# Nanobody substitutions against a SiaC family protein

The target was a SiaC family regulatory phosphoprotein domain-containing protein from Reichenbachiella.

Target sequence: MEKFLSTPSHTTPYIYFNPEDELLEMKGNSTLVNAREVFGELYQALGNFKKSIYPKLQVNIQLDYFNTSTYKCLLETMIYLKEMKSAGKSIVVNWYYSMEDEDALEQGEDIAQLSGMHLNLVGV

Starting nanobody, numbered sequentially along the chain: QVQLQESGGGLVQAGGSLRLSCTTSGFTVSRLRSSWFRQAPGEEREFVGAIRPRGDRTYYADSVKGRFTISRDNAKNTFYLQMNSLKTEDTAVYYCAAVIYPAGSRSEPDAYDYWGQGTQVTVSS

Backbone model:
């Protein structure tokens, strides 16, 4: 089953996707001018997961900072996860934010509203 | 394609009040993070406050908390800055700004894609 790993750098986040672990995880900062260069591979792996027999996925997102290009990619990702959940997969999304970061909390709330995907907003 | 136009600037005495308007076209204001910035001569643009796309929360710089209020009228596609208890330090060009995908920090100018041309507010002693 297709996996995906993005190794973190000063412009790219850590992304780990492995259906066998039932896990998609994102951490760090994402400031690539064109975030689709990273997220495009994730979308392909998620497409294979959608068609697969794997019934569930835990998604943990803890991005300290991200730009508009990444925002668009995150929104597309959440729309895609909503489609999978509506089709019967068990998808749980945790959005981690620093308790002091009202921007990060707001961004999670806005993405949930725009995508229709329920996000668990977790203050840390 | 989003266009912003400020109005309502002018001269006001310290302690007075003034209301700025930002008329939005090309996109619905209810889908934008909308913000006010100001710039005094020789200084960088300074965050004044913002209203989030949902419209249920507003945010303010410490220097204006309790004196300035941001509001929005979705039917008029317009958002406002009500400035009370004005001080000479509030003298600046005021800019409205907006963004469709509100990534980044609300207090940074780089987080906004669309800007008005600015309106002068002068507070005399």
């Amino acid at each position: 089953m297709e996996k995906f790993l993005s190794t973190p750098s000063h412009t790219t986040p850590y992304i780990y996707f492995n259906p066998e672990d039932e896990l998609l995880e994102m951490k760090g900062n994402s400031t690539l001018v064109n975030a689709r260069e990273v997220f495009g591979e994730l979308y392909q792996a998620l497409g294979n997961f959608k068609k697969s027999i794997y019934p569930k996925l835990q998604v943990n997102i803890q991005l300290d900072y991200f730009n508009t290009s990444t925002y668009k990619c995150l929104l597309e990702t959440m729309i895609y996860l909503k489609e999978m959940k509506s089709a019967g997969k068990s998808i749980v999304v945790n959005w981690y934010y620093s308790m002091e970061d009202e921007d990060a909390l707001e961004q999670g709330e806005d993405i949930a509203q725009l995508s229709g995907m329920h996000l668990n907003l977790v203050g840390v | 394609q989003v266009q912003l136009q400020e109005s309502g600037g002018g001269l006001v005495q310290a302690g007075g009040s003034l209301r700025l308007s930002c008329t939005t076209s090309g996109f619905t204001v209810s889908r934008l993070r909308s913000s006010w910035f100001r710039q005094a001569p020789g200084e960088e643009r300074e965050f004044v406050g913002a209203i989030r796309p949902r419209g249920d929360r507003t945010y303010y710089a410490d220097s204006v908390k309790g004196r300035f209020t941001i509001s929005r009228d979705n039917a008029k596609n317009t958002f406002y800055l009500q400035m009370n208890s004005l001080k000479t330090e509030d003298t600046a060009v005021y800019y409205c700004a907006a963004v469709i995908y509100p990534a980044g920090s609300r207090s940074e100018p780089d987080a906004y894609d669309y800007w008005g041309q600015g309106t002068q507010v002068t507070v005399s002693s």

Every structure and binding outcome here was predicted by computation, and none was measured.

## Round 1: R106Y

R106Y, in the nanobody's CDR3, lowered predicted affinity relative to the starting design. It exchanged a flexible cation for a neutral aromatic ring, but neither version could be placed reliably on the target, so no contact explained the loss.

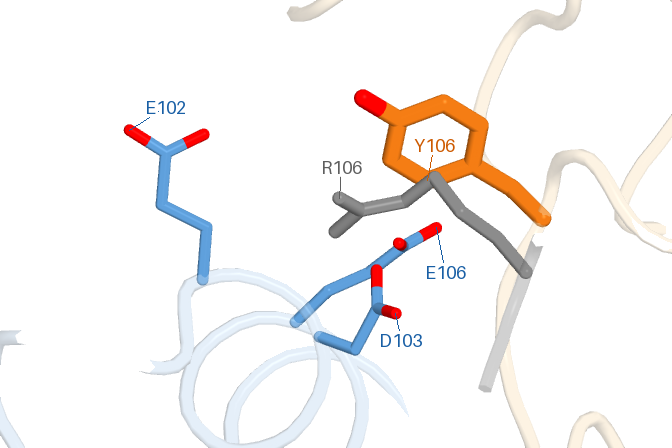
R106Y, with the old side chain in gray, the new one in orange and target residues E102, D103 and E106 in blue. Dashes in these pictures mark polar contacts in a single prediction; the text counts only contacts that most of the models share.

## Round 2: R106P

Proline at the same position, R106P, was inferior to the start by the score. Proline removes both the charge and the backbone NH while restricting the loop. Without a dependable model of either complex, these effects could not be separated.

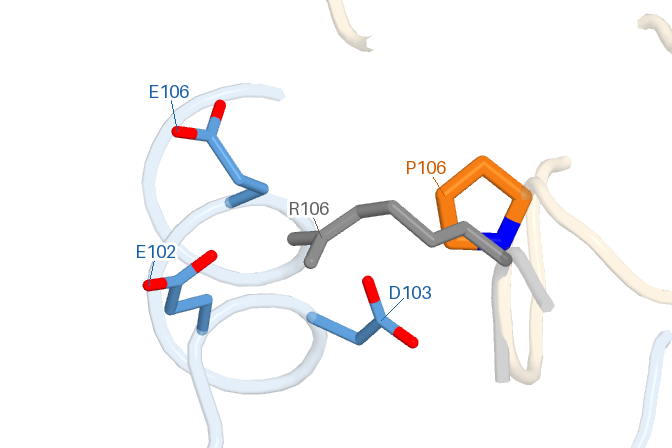
R106P, shown with target residues E102, D103 and E106.

## Round 3: Y101W

Enlarging a CDR3 aromatic with Y101W brought a predicted loss. The binding geometry was uncertain with either ring, leaving the cause open.

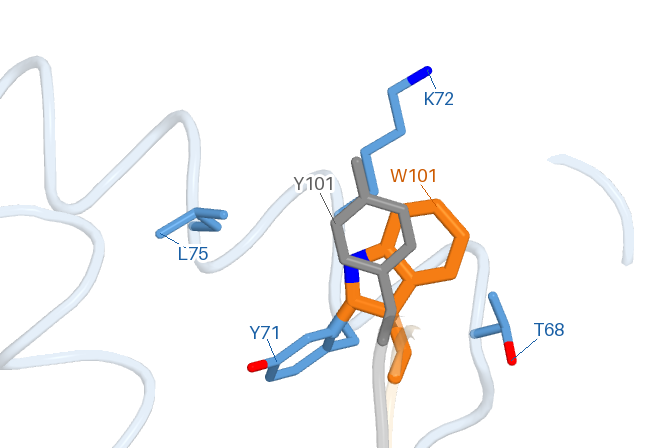
Y101W alongside T68, Y71, K72 and L75 of the target.

## Round 4: A103S

With A103S, also in CDR3, predicted affinity decreased. Serine added only a hydroxyl, and there was no trustworthy pose, before or after, to show what that group encountered.

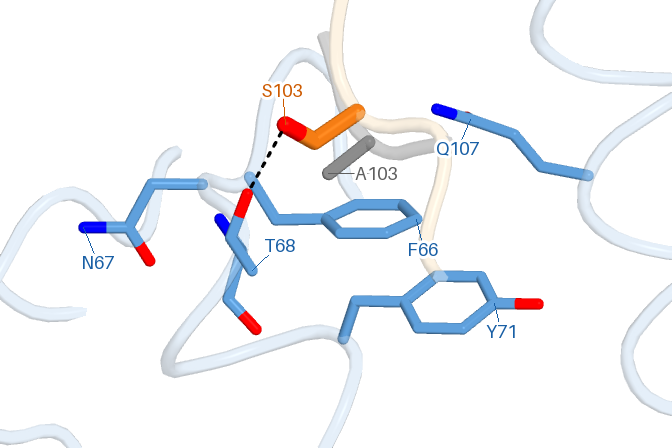
A103S with target residues F66, N67, T68, Y71 and Q107.

## Round 5: P53L

The CDR2 substitution P53L left predicted affinity essentially unchanged. The nanobody had no well-defined placement with either proline or leucine, and the starting design remained the current lead.

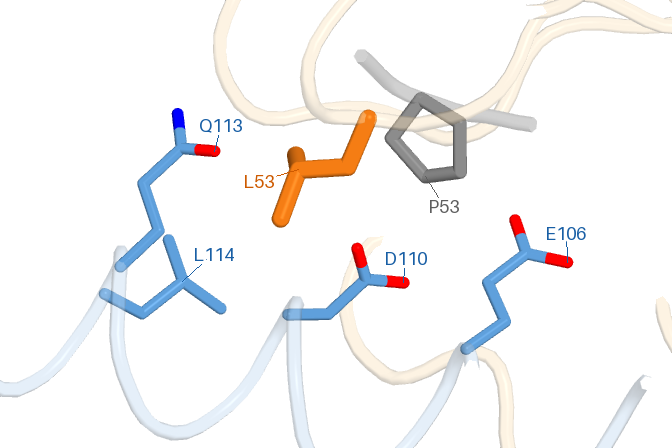
P53L and the target's E106, D110, Q113 and L114.

## Round 6: R106Q

Predicted affinity was lower with R106Q. Glutamine is long and polar but, like tyrosine and proline, uncharged. The shared result suggested that the charge of binder R106 mattered, although the complexes were again too uncertain to identify a partner.

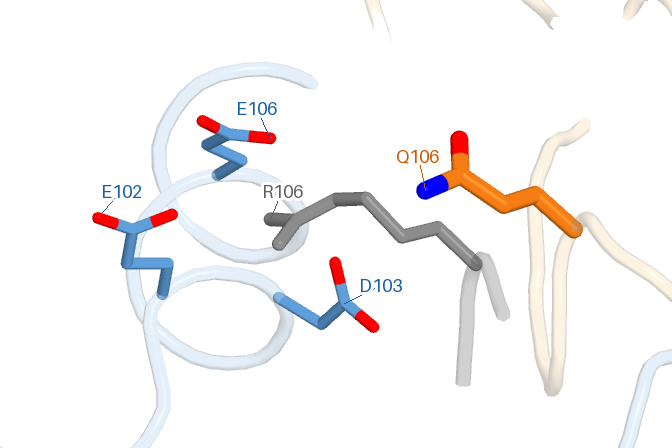
R106Q in a close-up with target residues E102, D103 and E106.

## Round 7: S105K

S105K, in CDR3, produced a large predicted gain. Whereas the serine version had no reliable binding mode, the lysine version settled onto the target, with K105 lying against target Y65 and D103 and forming a salt bridge to target D101.

Lysine seemed suited to this spot along its whole length, since its methylenes can rest on an aromatic ring while its terminal amine reaches a carboxylate. The S105K variant became the current lead.

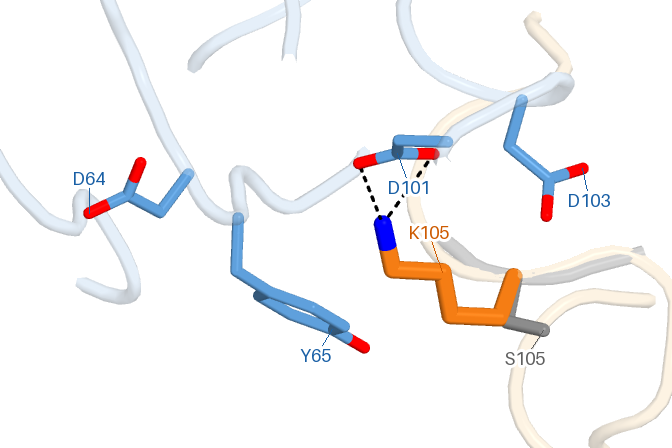
S105K with D64, Y65, D101 and D103 of the target.

## Round 8: K105N

Replacing that lysine with asparagine, K105N, sharply decreased predicted affinity. The salt bridge to target D101 disappeared, and the shorter side chain only grazed target Y65 and D103. Polarity alone apparently could not stand in for lysine's reach and charge.

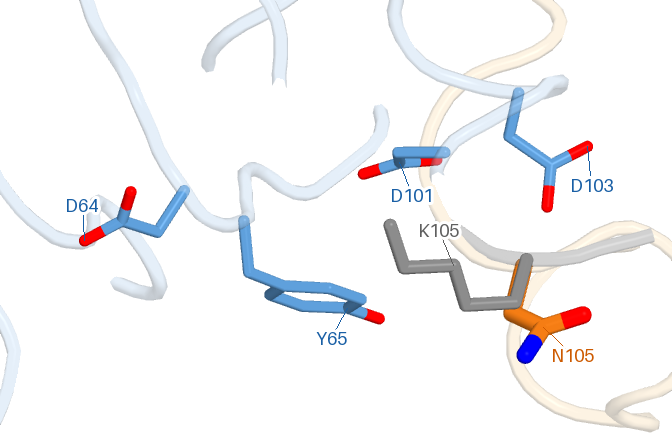
K105N, shown with target residues D64, Y65, D101 and D103.

## Round 9: R54F

R54F, in CDR2, was about level with the current lead by the score. Arginine had hydrogen-bonded to target Q113 and rested against it. Phenylalanine gave up the hydrogen bond but touched both Q113 and the neighboring L114, so added nonpolar contact may have offset the polar loss. R54 was retained.

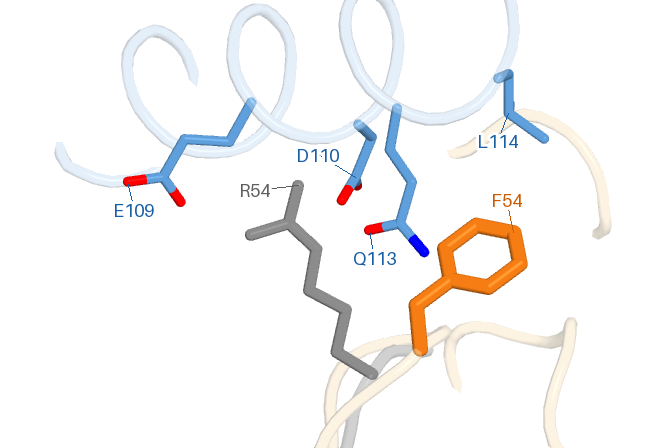
R54F alongside target residues E109, D110, Q113 and L114.

## Round 10: A103Q

A103Q caused a large predicted loss. The binder's alanine had nestled against target F66, N67 and Y71, whereas the glutamine variant could no longer be positioned with confidence. A likely reading was that a space fitting a methyl group could not take a longer, polar side chain.

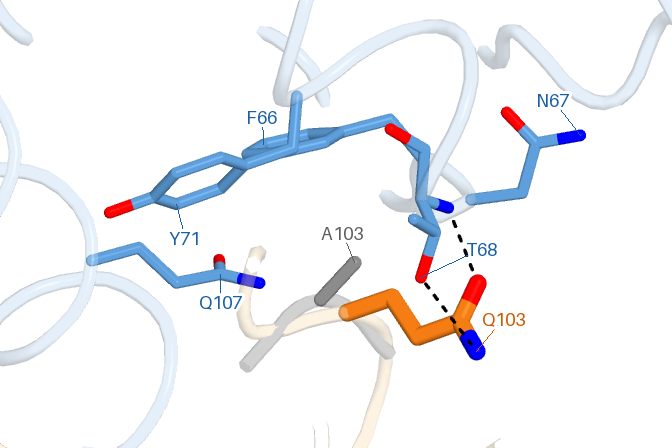
A103Q and the target's F66, N67, T68, Y71 and Q107.

## Round 11: Y59R

With Y59R, in CDR2, predicted affinity increased. Tyrosine had hydrogen-bonded to target E106, while arginine instead lay against target E102 and formed a salt bridge with it.

Other contacts shifted too. Binder R57 gained a salt bridge to target E106, and binder K105 gained a hydrogen bond to the backbone of target D64. In exchange, binder R52 lost its packing against target E106, and binder R106 lost its salt bridge to target E102. The benefit may therefore have come from a better overall arrangement of basic side chains across this acidic helix. S105K/Y59R was carried forward as the current lead.

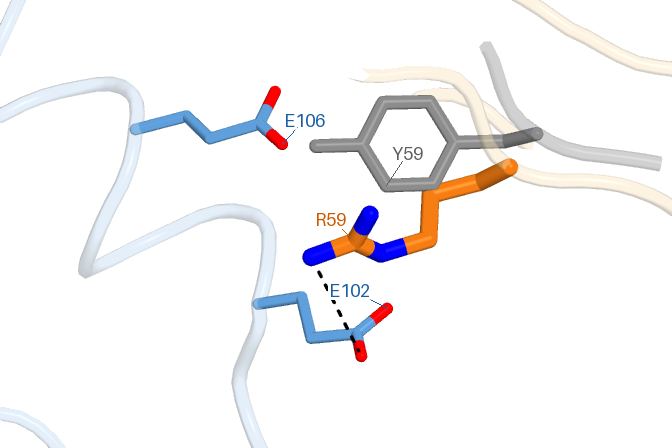
Y59R with target residues E102 and E106.

## Round 12: G104Y

The CDR3 substitution G104Y was far inferior to the current lead by the score. Glycine had used its backbone to hydrogen-bond with the main chain of target F66 and with target Q107. With tyrosine, no convincing complex emerged. Such a close approach between backbones probably left no room for a ring, and the loop may also have needed glycine's conformational freedom.

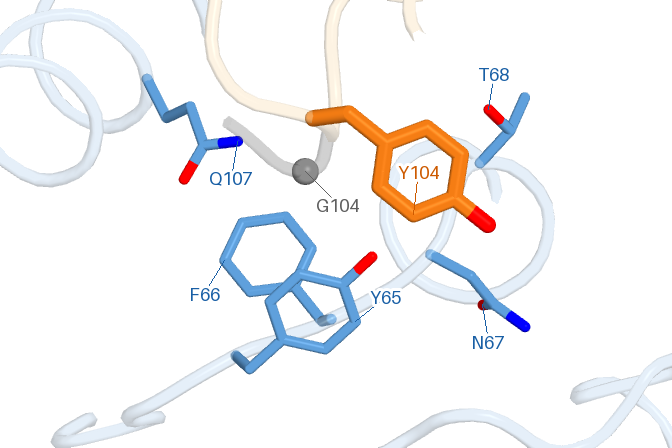
G104Y, shown with Y65, F66, N67, T68 and Q107 of the target.

## Round 13: G104F

Predicted affinity was much lower with G104F. The defined pose, in which glycine bonded to target F66 and Q107, again gave way to an uncertain one. Because phenylalanine lacks tyrosine's hydroxyl, the common problem appeared to be bulk or the loss of glycine itself.

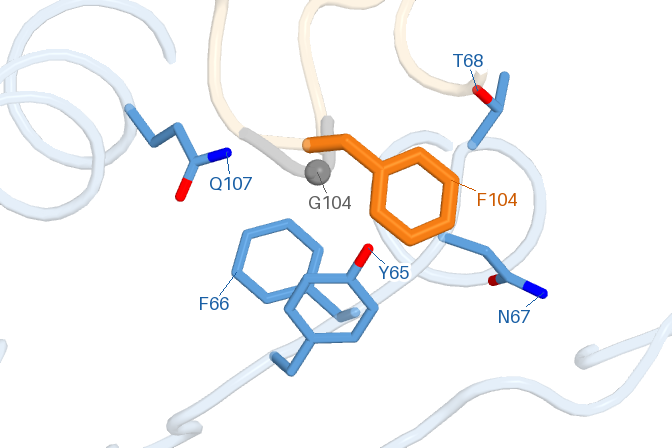
G104F in a close-up with target residues Y65, F66, N67, T68 and Q107.

## Round 14: K105Q

K105Q led to a steep predicted loss. Lysine had paired with target D101, hydrogen-bonded to the backbone of target D64 and lain along target Y65 and D103. Glutamine kept only a glancing contact with the last two, and neighboring binder R106 lost its hydrogen bond to the backbone of target E102. An amide longer than asparagine thus still fell short, which pointed toward a need for the charged amine.

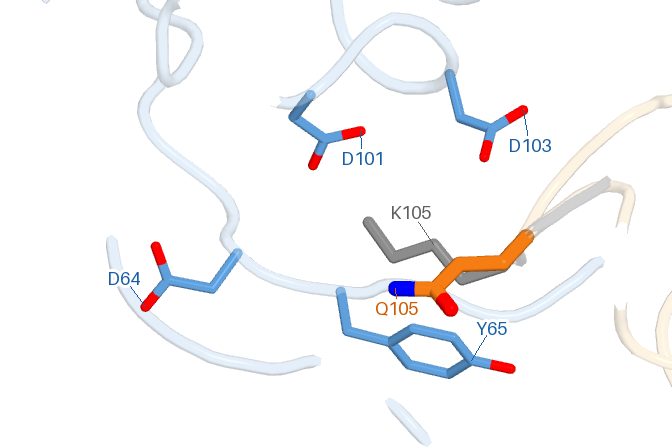
K105Q alongside target residues D64, Y65, D101 and D103.

## Round 15: K105I

With isoleucine there, K105I, predicted affinity decreased greatly. The variant had no dependable pose to compare with lysine's contacts at target D64, Y65, D101 and D103. A branched hydrocarbon can form neither the salt bridge nor the side-chain hydrogen bond, so nonpolar character alone seemed insufficient.

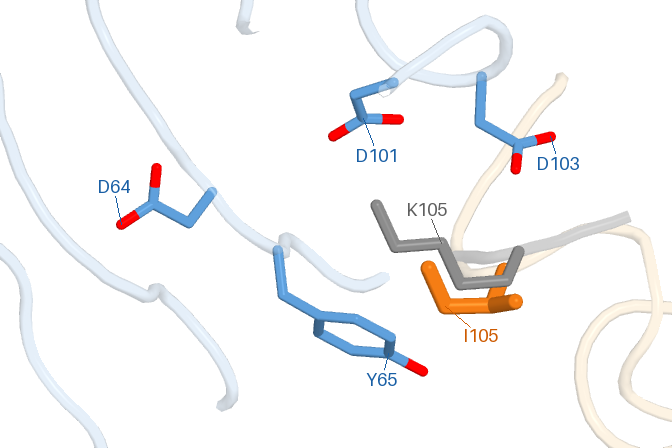
K105I laid onto the earlier design's pose, with target residues D64, Y65, D101 and D103.

## Round 16: R106N

R106N gave a much lower predicted affinity. Arginine had formed salt bridges with target D103 and E106 and a hydrogen bond to the backbone of target E102. Asparagine lost these, preserving only the packing against target D103 and the hydrogen bond from its own backbone to that residue.

Binder R59 picked up a salt bridge to target D103, evidently without making up the difference. Together with the tyrosine, proline and glutamine variants of the start, this argued for a long cation at binder position 106.

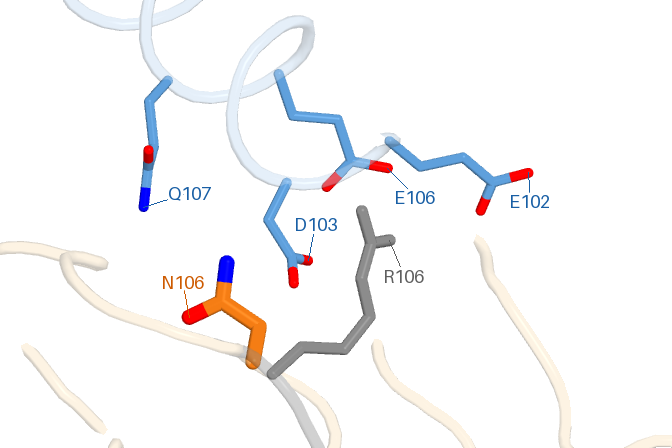
R106N and the target's E102, D103, E106 and Q107.

## Round 17: R59N

R59N made no appreciable difference to predicted affinity. Arginine's packing and salt bridge with target E102 were replaced by a hydrogen bond to the same glutamate. Since the original tyrosine had engaged target E106 instead, a polar contact with E102 may have mattered more here than charge. The current lead kept R59.

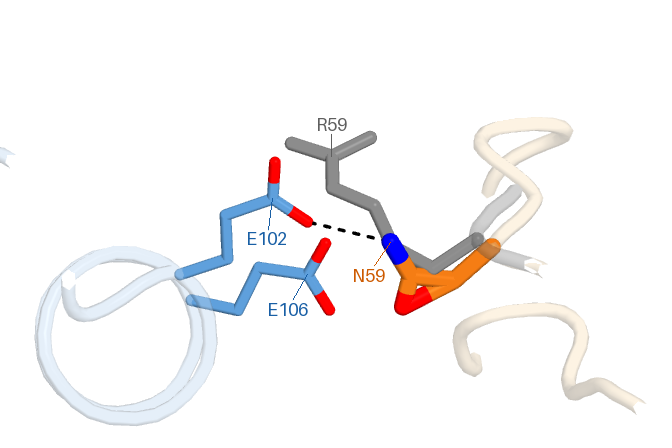
R59N, shown with target residues E102 and E106.

## Round 18: A103K

A103K was far inferior by the score. Of alanine's contacts with target F66, N67 and Y71, lysine kept only N67. Next door, binder G104 lost its backbone hydrogen bonds to target F66 and Q107. Farther away, binder R57 lost its salt bridge to target E106, although the backbone of binder R54 gained a hydrogen bond to target Q113. The long side chain appeared to lever CDR3 out of its close fit.

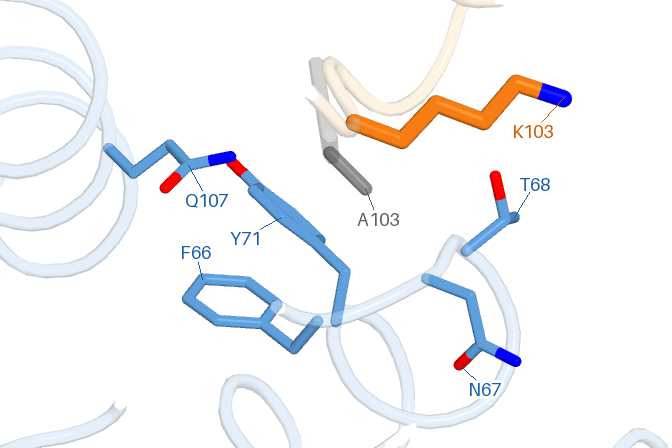
A103K with F66, N67, T68, Y71 and Q107 of the target.

## The design carrying S105K/Y59R

The best design overall carried S105K/Y59R, and its predicted affinity was far higher than that of the start. Its interface was modelled with confidence.

Final sequence: QVQLQESGGGLVQAGGSLRLSCTTSGFTVSRLRSSWFRQAPGEEREFVGAIRPRGDRTRYADSVKGRFTISRDNAKNTFYLQMNSLKTEDTAVYYCAAVIYPAGKRSEPDAYDYWGQGTQVTVSS

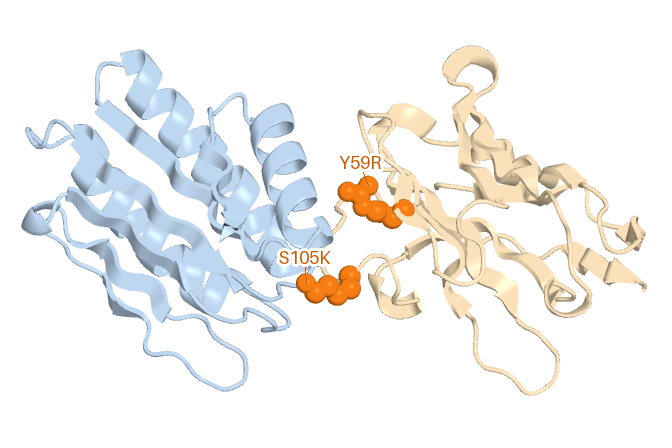
The whole final complex, with the target in pale blue, the nanobody in pale orange and the side chains introduced by S105K/Y59R as orange spheres.

## What this target wants from a binder

The predictions favored a closely fitted CDR3, spanning binder residues 101 to 106, that ran from ring-bearing residues through small ones to basic ones. Binder Y101 rested on target T68, Y71 and K72, while binder P102 touched target Y71 and hydrogen-bonded through its backbone to target Q107. Alanine at 103 and glycine at 104 apparently let the loop approach closely enough to pair with the backbone of target F66. Lysine was preferred at 105, where it crossed target Y65 to reach target D101, and arginine at 106, where it engaged target D103 and E106.

In CDR2, the favored design set R52, R54, R57 and R59 against the acidic helix bearing target E102, E106, E109 and D110. This side looked more forgiving, as phenylalanine at binder position 54 and asparagine at 59 each did about as well as arginine, though tyrosine at 59 did less well. Binder R52 and R57 were never varied, so their importance rested on modelled contacts alone.

The predictions disfavored enlarging binder A103, even to serine, placing aromatic rings at G104, neutralizing K105 or R106 and, in the starting design, exchanging Y101 for tryptophan. Even against this acidic surface, they favored added positive charge only where the side chain seemed to have both room to fit and a carboxylate within reach.